# Designing a minibinder for beta-methylmalyl-CoA dehydratase

Target, bacterial beta-methylmalyl-CoA dehydratase: MSPTVSHTSHPRGGLYYEDFEIGVVVSHRLTRTVTQMDNVLFSSLTLNPQPLHIDAHFCATETEWGRPLMNSLFTLGLMIGISVNDLTLGTTIGNLGMSEVRFPAPLFEGDTVHATTEVAAKRLSRSRPDAGIVDFIHRAYRQDEVLVAECRRQAFMCRRPAASGA

Starting binder: MKLEDLDTAELYAKLKELAKEAKSEEELLEAVEEYLEESDLKDFAETGDEEDVKEYLEDIAIDLVFLGLSQENAEKATMDLYKKYFGADQ

All structures and binding effects here are predicted from computer models, not measured.

## Trial 1

Problem: The starting binder is the first template. Its Glu55 forms a salt bridge with target Arg126, and its Asp63 hydrogen-bonds to target Ser127 and rests against target Arg128. Is mutating both of these helix 4 residues to Trp an upgrade?

Solution: No, a large predicted downgrade, with no reliable binding pose. Bulky, neutral rings probably suit this arginine-rich target loop less than acids do.

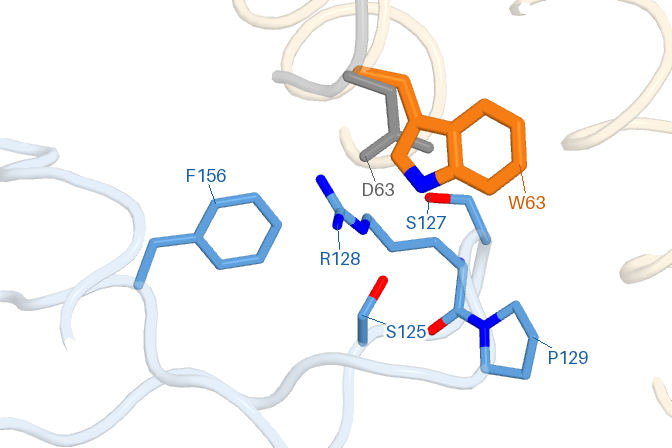
Asp63 to Trp, overlaid on the template's pose near target Ser127 and Arg128, with the old side chain gray, the new one orange and target residues blue. Throughout, dashed lines are the polar contacts of just the one model drawn; the text follows the consensus of the predictions, so the two can differ.

## Trial 2

Problem: Tyr12, in helix 1, hydrogen-bonds to target Arg128. Phe66, in helix 4, covers target strand residues Ile93, Gly94, Leu96 and Phe156. After Tyr12 to Trp and Phe66 to Met, does binding go down?

Solution: No, predicted binding stays about level. Trp12 touches Arg128 without the hydrogen bond, and Met66 keeps only Phe156. Binder Thr8 and Leu11 settle against target Ser127 as binder Ile60 leaves it, perhaps offsetting the losses.

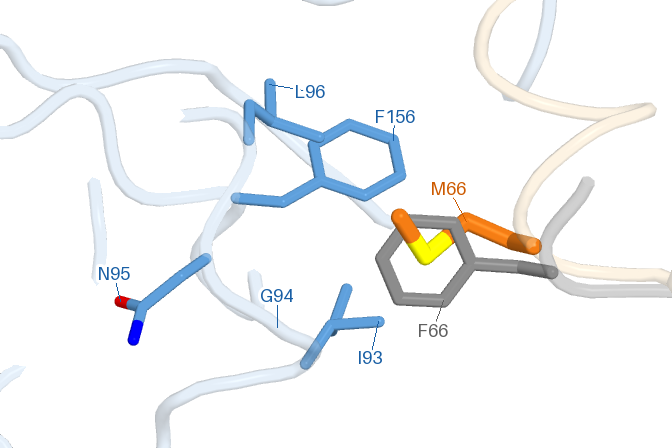
Phe66 to Met, beside target Ile93, Gly94, Leu96 and Phe156.

## Trial 3

Problem: Binder loop residue Leu3 and Glu55 both touch target Arg126. Asp59, in helix 4, forms salt bridges with target Arg123 and Arg126 and hydrogen-bonds to the target loop. Leu3 to Arg, Glu55 to Val and Asp59 to Asn would impair recognition. True?

Solution: True; predicted recognition is severely impaired, and the pose becomes uncertain. Removing acids while adding a positive charge likely undermines attraction to the arginines.

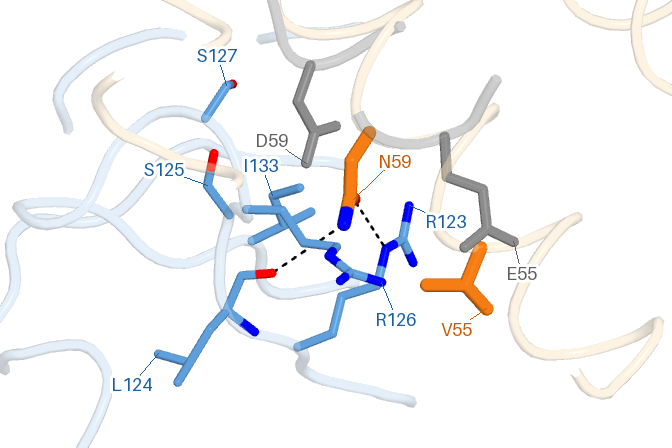
Asp59 to Asn and Glu55 to Val, near target Arg123 and Arg126.

## Trial 4

Problem: In helix 4, Ile60 touches target Ser127, and Ile62 lies against target Leu96 and Phe156. Would mutating both to Trp make the binder better?

Solution: Probably not; it looks far worse, and the model cannot place it confidently. Either large ring may crowd the interface or disturb the binder's fold.

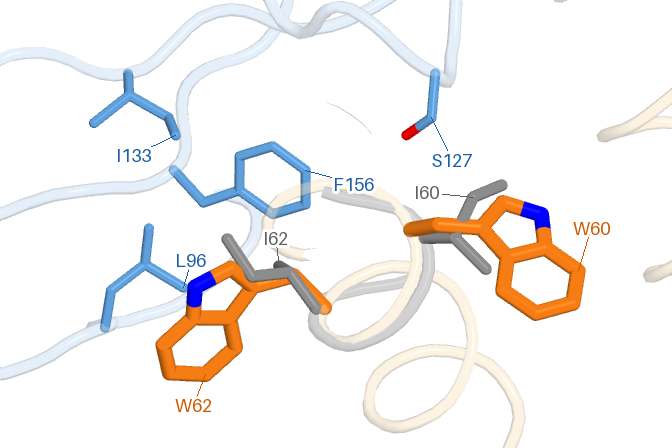
Ile62 to Trp and Ile60 to Trp, overlaid on the template's pose near target Leu96, Ser127 and Phe156.

## Trial 5

Problem: Tyr12 contacts target Arg128, Glu55 pairs with target Arg126, and Phe66 covers the target strands. How would you describe the impact of Tyr12 to His, Glu55 to Arg and Phe66 to Met on binding?

Solution: Strongly negative, most likely, with no dependable pose predicted. Met66 is tolerated alongside Trp12 in trial 2, so suspicion falls on His12 or on repulsion between Arg55 and Arg126.

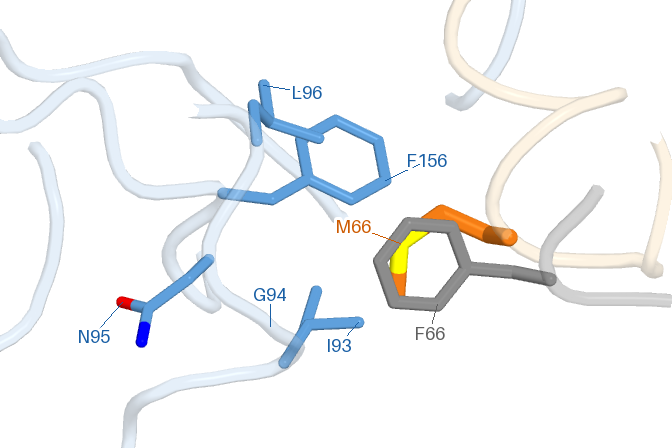
Phe66 to Met, with target Gly94, Leu96 and Phe156.

## Trial 6

Problem: Thr8, in helix 1, only grazes target Arg126 and Ser127, while Ile60 rests on Ser127. Does the variant with Thr8 to Ile and Ile60 to Val outperform the template at binding?

Solution: Yes, it is predicted to outperform, and it becomes the template. Ile8 packs against Ser127, while the shorter Val60 just brushes it. The pair may fit the loop better, though neither mutation is tested alone.

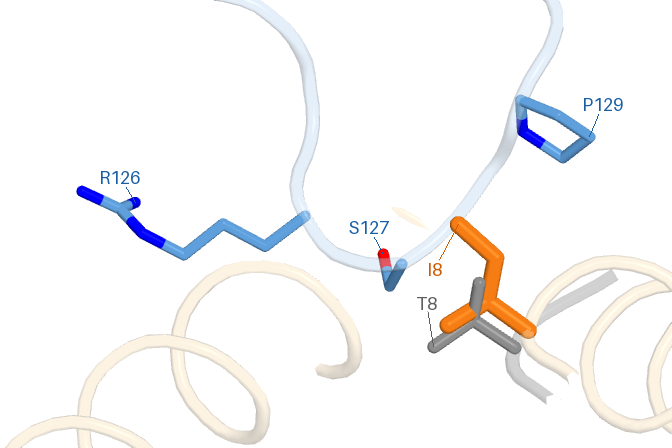
Thr8 to Ile, near target Arg126, Ser127 and Pro129.

## Trial 7

Problem: Val60 brushes target Ser127, and Asp63 hydrogen-bonds to it while touching target Arg128. Is mutating both binder residues to Ser an upgrade?

Solution: No, a large predicted downgrade. Ser60 still grazes Ser127 and Ser63 keeps the hydrogen bond, but position 63 loses Arg128, and binder Ile8 loses Ser127. The hydrogen bond alone seems insufficient without the surrounding charge and packing.

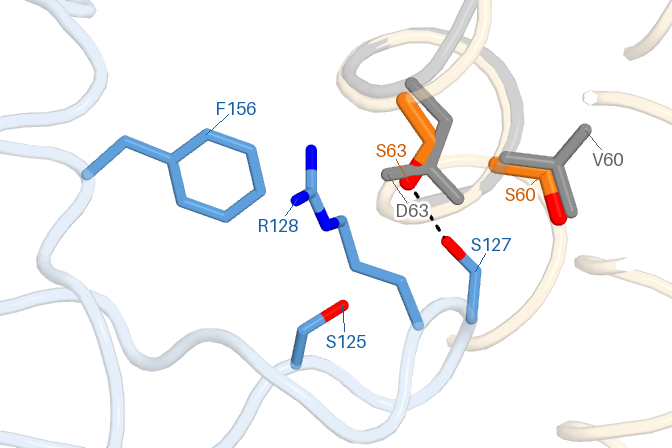
Asp63 to Ser and Val60 to Ser, near target Ser127 and Arg128.

## Trial 8

Problem: Ile8 touches target Ser127, Asp59 pairs with target Arg123 and Arg126, and Phe66 covers the target strands. After Ile8 to Gln, Asp59 to Ser and Phe66 to Trp, does binding go down?

Solution: Yes, predicted binding falls sharply, leaving no trustworthy pose. Losing the charge of Asp59 is a plausible cause, although either other mutation could contribute.

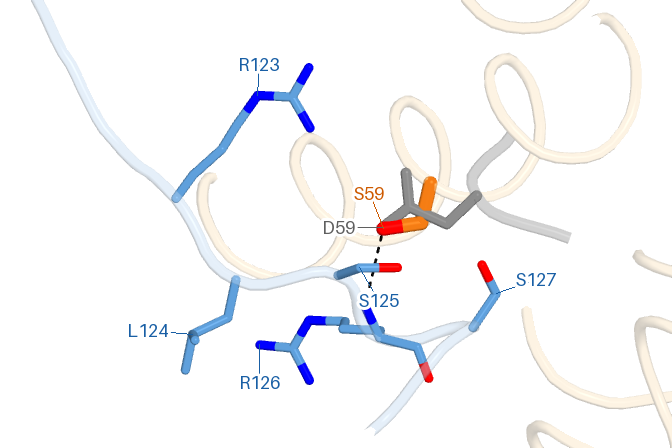
Asp59 to Ser, near target Arg123, Arg126 and Ser127.

## Trial 9

Problem: Tyr56, in helix 4, lies against target Arg126 and Ser127, and Phe66 against the target strands. Tyr56 to Val and Phe66 to Asn would impair recognition. True?

Solution: True; predicted recognition suffers badly, and the binder's placement is unclear. Both broad rings disappear, and polar Asn probably suits the hydrophobic strand surface poorly.

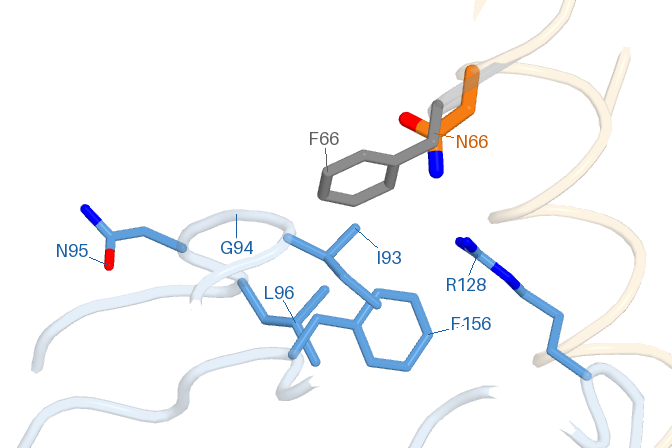
Phe66 to Asn, beside target Ile93, Leu96 and Phe156.

## Trial 10

Problem: Tyr12 hydrogen-bonds to target Arg128 and, in this template, also touches target Pro129. Asp63 contacts target Ser127 and Arg128. Would Tyr12 to Ile and Asp63 to Glu make the binder better?

Solution: Probably not; it looks far worse, with no convincing modelled pose. Glu preserves the charge, so its extra length or the missing ring at 12 may be responsible.

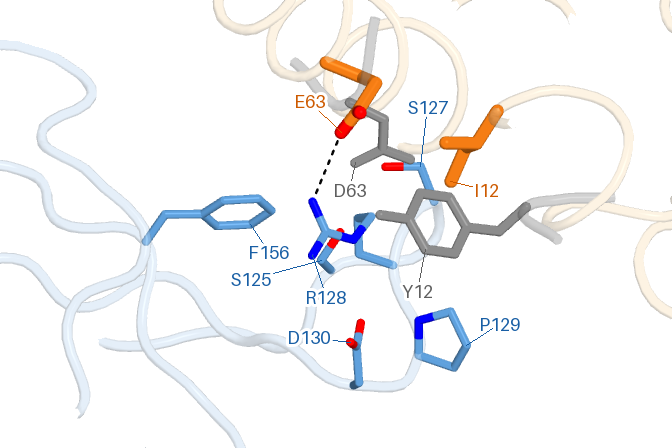
Asp63 to Glu and Tyr12 to Ile, near target Ser127, Arg128 and Pro129.

## Trial 11

Problem: Leu3 touches target Arg126, Ile8 touches target Ser127, and Leu11, in helix 1, has no consistent partner. How would you describe the impact of Leu3 to His, Ile8 to Val and Leu11 to Asn on binding?

Solution: Positive, most likely; all three enter the template on this prediction. His3 stays against Arg126 and adds a hydrogen bond to its backbone. Val8 reaches both Ser127 and target Arg128, while Asn11 has no lasting contact. The added contacts may together steady the loop.

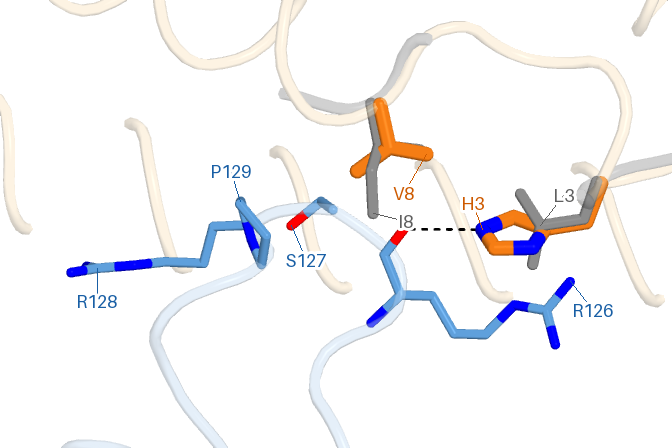
Ile8 to Val and Leu3 to His, near target Arg126, Ser127 and Arg128.

## Trial 12

Problem: Glu55 pairs with target Arg126, while Asp59 now pairs with target Arg123 and still hydrogen-bonds to the loop. Does the variant with Glu55 to Arg and Asp59 to Met outperform the template?

Solution: No, it is predicted to underperform badly, and its pose is unresolved. Neither replacement can form a salt bridge with arginine, and Arg55 probably adds repulsion.

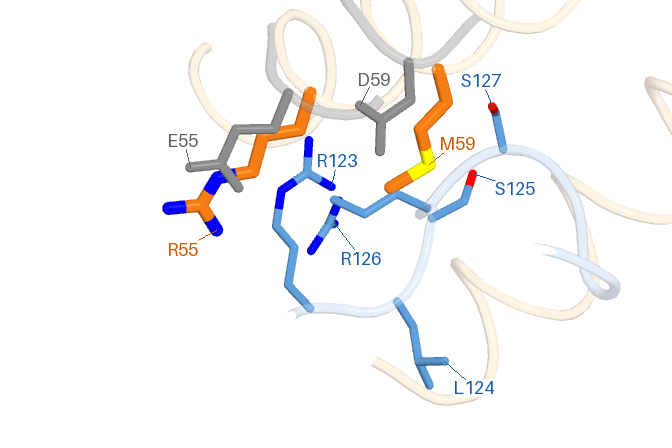
Asp59 to Met and Glu55 to Arg, overlaid on the template's pose near target Arg123 and Arg126.

## Trial 13

Problem: Tyr12 contacts target Arg128 and Pro129, Tyr56 contacts target Arg126 and Ser127, and Asp52, in helix 4, has no regular partner. Is combining Tyr12 to Val, Asp52 to Gln and Tyr56 to Thr an upgrade?

Solution: No, a large predicted downgrade, without a clear pose. Short, branched side chains probably cannot cover the loop as the rings do.

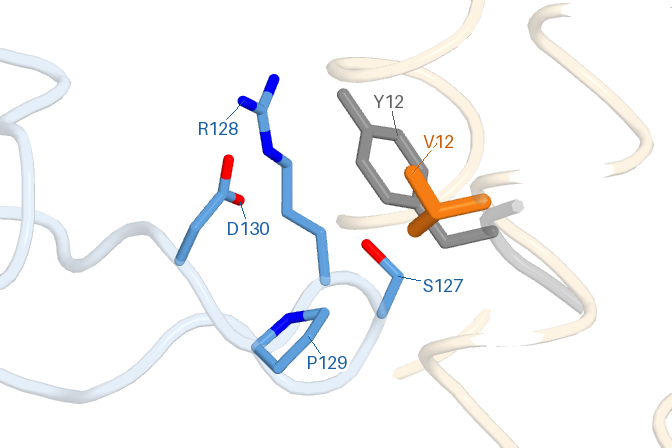
Tyr12 to Val, near target Arg128 and Pro129.

## Trial 14

Problem: Tyr12 and Asp63 both touch target Arg128, and Asp63 hydrogen-bonds to target Ser127. After Tyr12 to Asn and Asp63 to Glu, does binding go down?

Solution: Yes, predicted binding drops steeply, and no credible pose emerges. As in trial 10, Glu63 accompanies the loss of the ring at 12, so their effects cannot be separated.

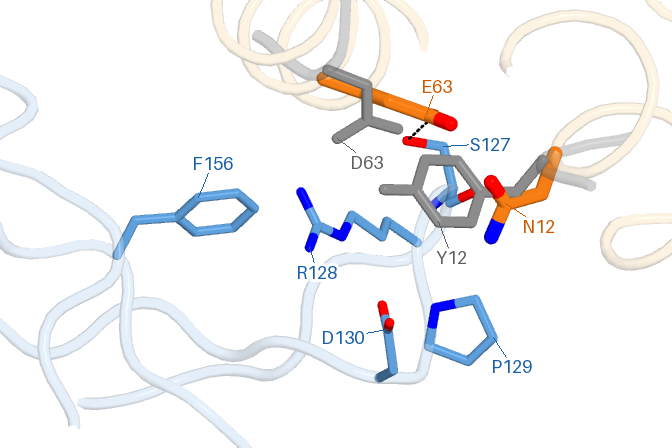
Tyr12 to Asn and Asp63 to Glu, near target Ser127, Arg128 and Pro129.

## Trial 15

Problem: Ala9, in helix 1, grazes target Pro129, and Ile62 sits against target Leu96 and Phe156. Ala9 to Arg and Ile62 to Ala would impair recognition. True?

Solution: True; predicted recognition is greatly impaired, with the pose in doubt. Ala62 may leave a hydrophobic gap, and Arg9 brings positive charge toward an already positive loop.

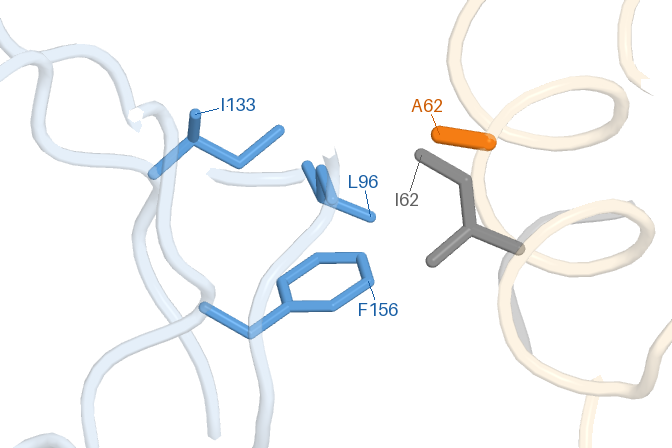
Ile62 to Ala, beside target Leu96, Ile133 and Phe156.

## Trial 16

Problem: Ala9 skims target Pro129, Glu55 pairs with target Arg126, and Tyr56 touches Arg126 and target Ser127. Would Ala9 to Val, Glu55 to Lys and Tyr56 to Gln make the binder better?

Solution: Probably not; predicted binding looks worse. Val9 packs against Pro129 and Gln56 hydrogen-bonds to the Arg126 backbone, but Gln56 loses Ser127 and binder His3 loses its own bond to that backbone. Lys55 also puts a like charge beside Arg126. These costs likely outweigh the gains.

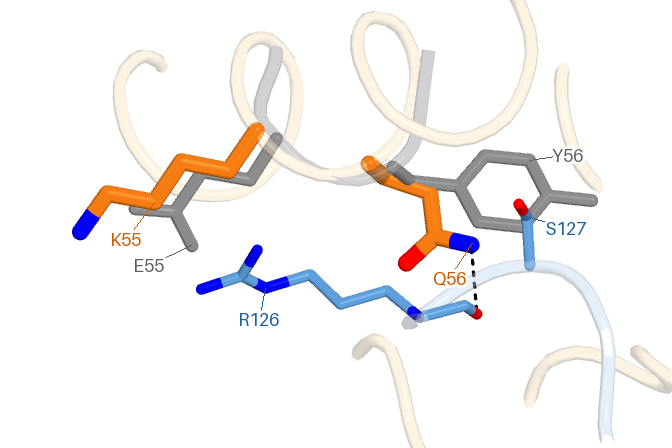
Tyr56 to Gln and Glu55 to Lys, near target Arg126 and Ser127.

## Trial 17

Problem: Leu41, in helix 3, makes no persistent target contact, and Tyr56 rests on target Arg126 and Ser127. How would you describe the impact of Leu41 to Ile and Tyr56 to Phe on binding?

Solution: Positive, most likely, and the prediction carries both into the template. Phe56 keeps the same partners, suggesting the hydroxyl is dispensable, and Ile41 still has none. The contacts do not explain the gain.

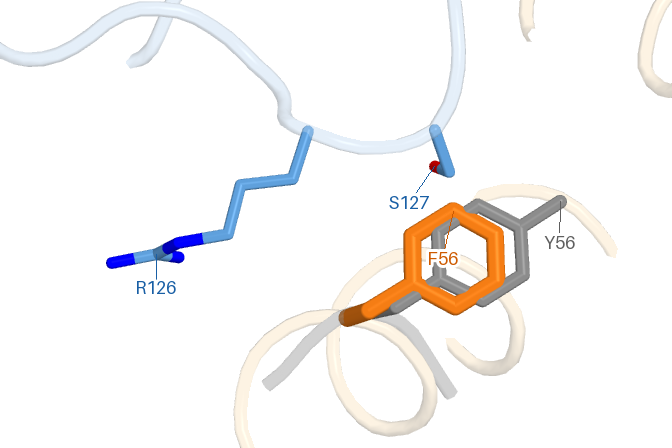
Tyr56 to Phe, beside target Arg126 and Ser127.

## Trial 18

Problem: Tyr12 touches target Arg128 and Pro129, Ile62 touches target Leu96 and Phe156, and Asp63 touches target Ser127 and Arg128. Does the variant with Tyr12 to Leu, Ile62 to Glu and Asp63 to Ala outperform the template?

Solution: No, it is predicted to underperform by a wide margin, lacking a settled pose. It gives up hydrogen bonding to the loop at 12 and 63 and probably forces a charge against hydrophobic residues.

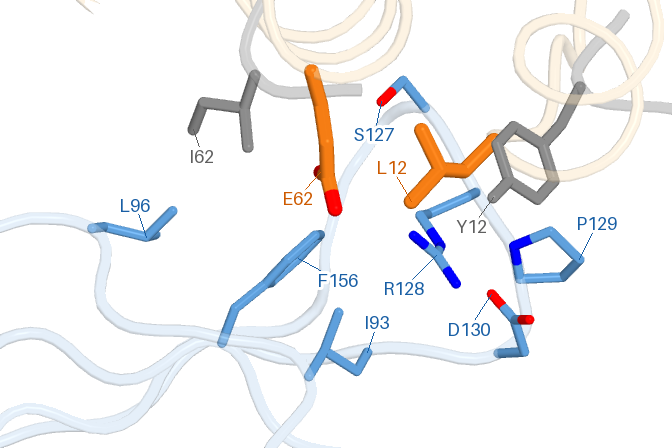
Ile62 to Glu and Tyr12 to Leu, overlaid on the template's pose near target Leu96, Arg128 and Phe156.

## What the target wants

The best design is the trial 17 template: MKHEDLDVAENYAKLKELAKEAKSEEELLEAVEEYLEESDIKDFAETGDEEDVKEFLEDVAIDLVFLGLSQENAEKATMDLYKKYFGADQ

It carries His3, Val8, Asn11, Ile41, Phe56 and Val60. Its modelled interface is confident, and its predicted binding is far better than the starting binder's.

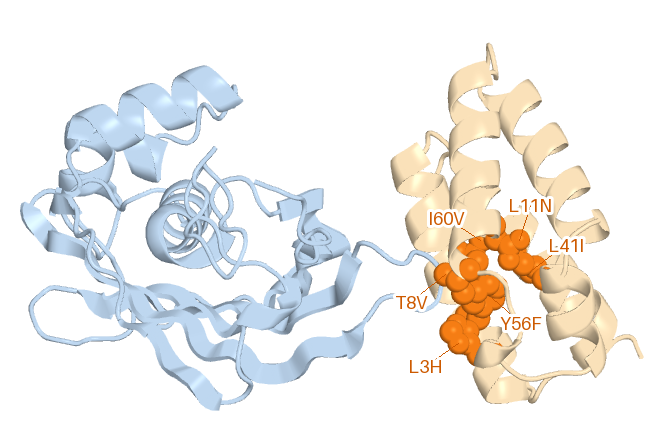
The final complex, with the target pale blue, the binder pale orange and side chains that differ from the start as orange spheres.

Along the target's Arg123 to Pro129 stretch, the predictions favor binder acids: Glu55 for Arg126, Asp59 for Arg123 and the loop backbone, and Asp63 for Ser127 and Arg128. They also favor aromatic rings at binder positions 12 and 56, a compact hydrophobic residue at 8, and His3 bonding to the Arg126 backbone. On the target's strands, they favor hydrophobic binder residues: Ile62 against Leu96 and Phe156, and Phe66 covering those along with Ile93 and Gly94.

The predictions disfavor removing those acids, adding positive charge near the loop, replacing the rings at 12 and 56 with smaller groups, placing polar residues at 62 or 66, and greatly changing the size of 60 or 62. Because every trial combines mutations, each single-position preference remains an inference.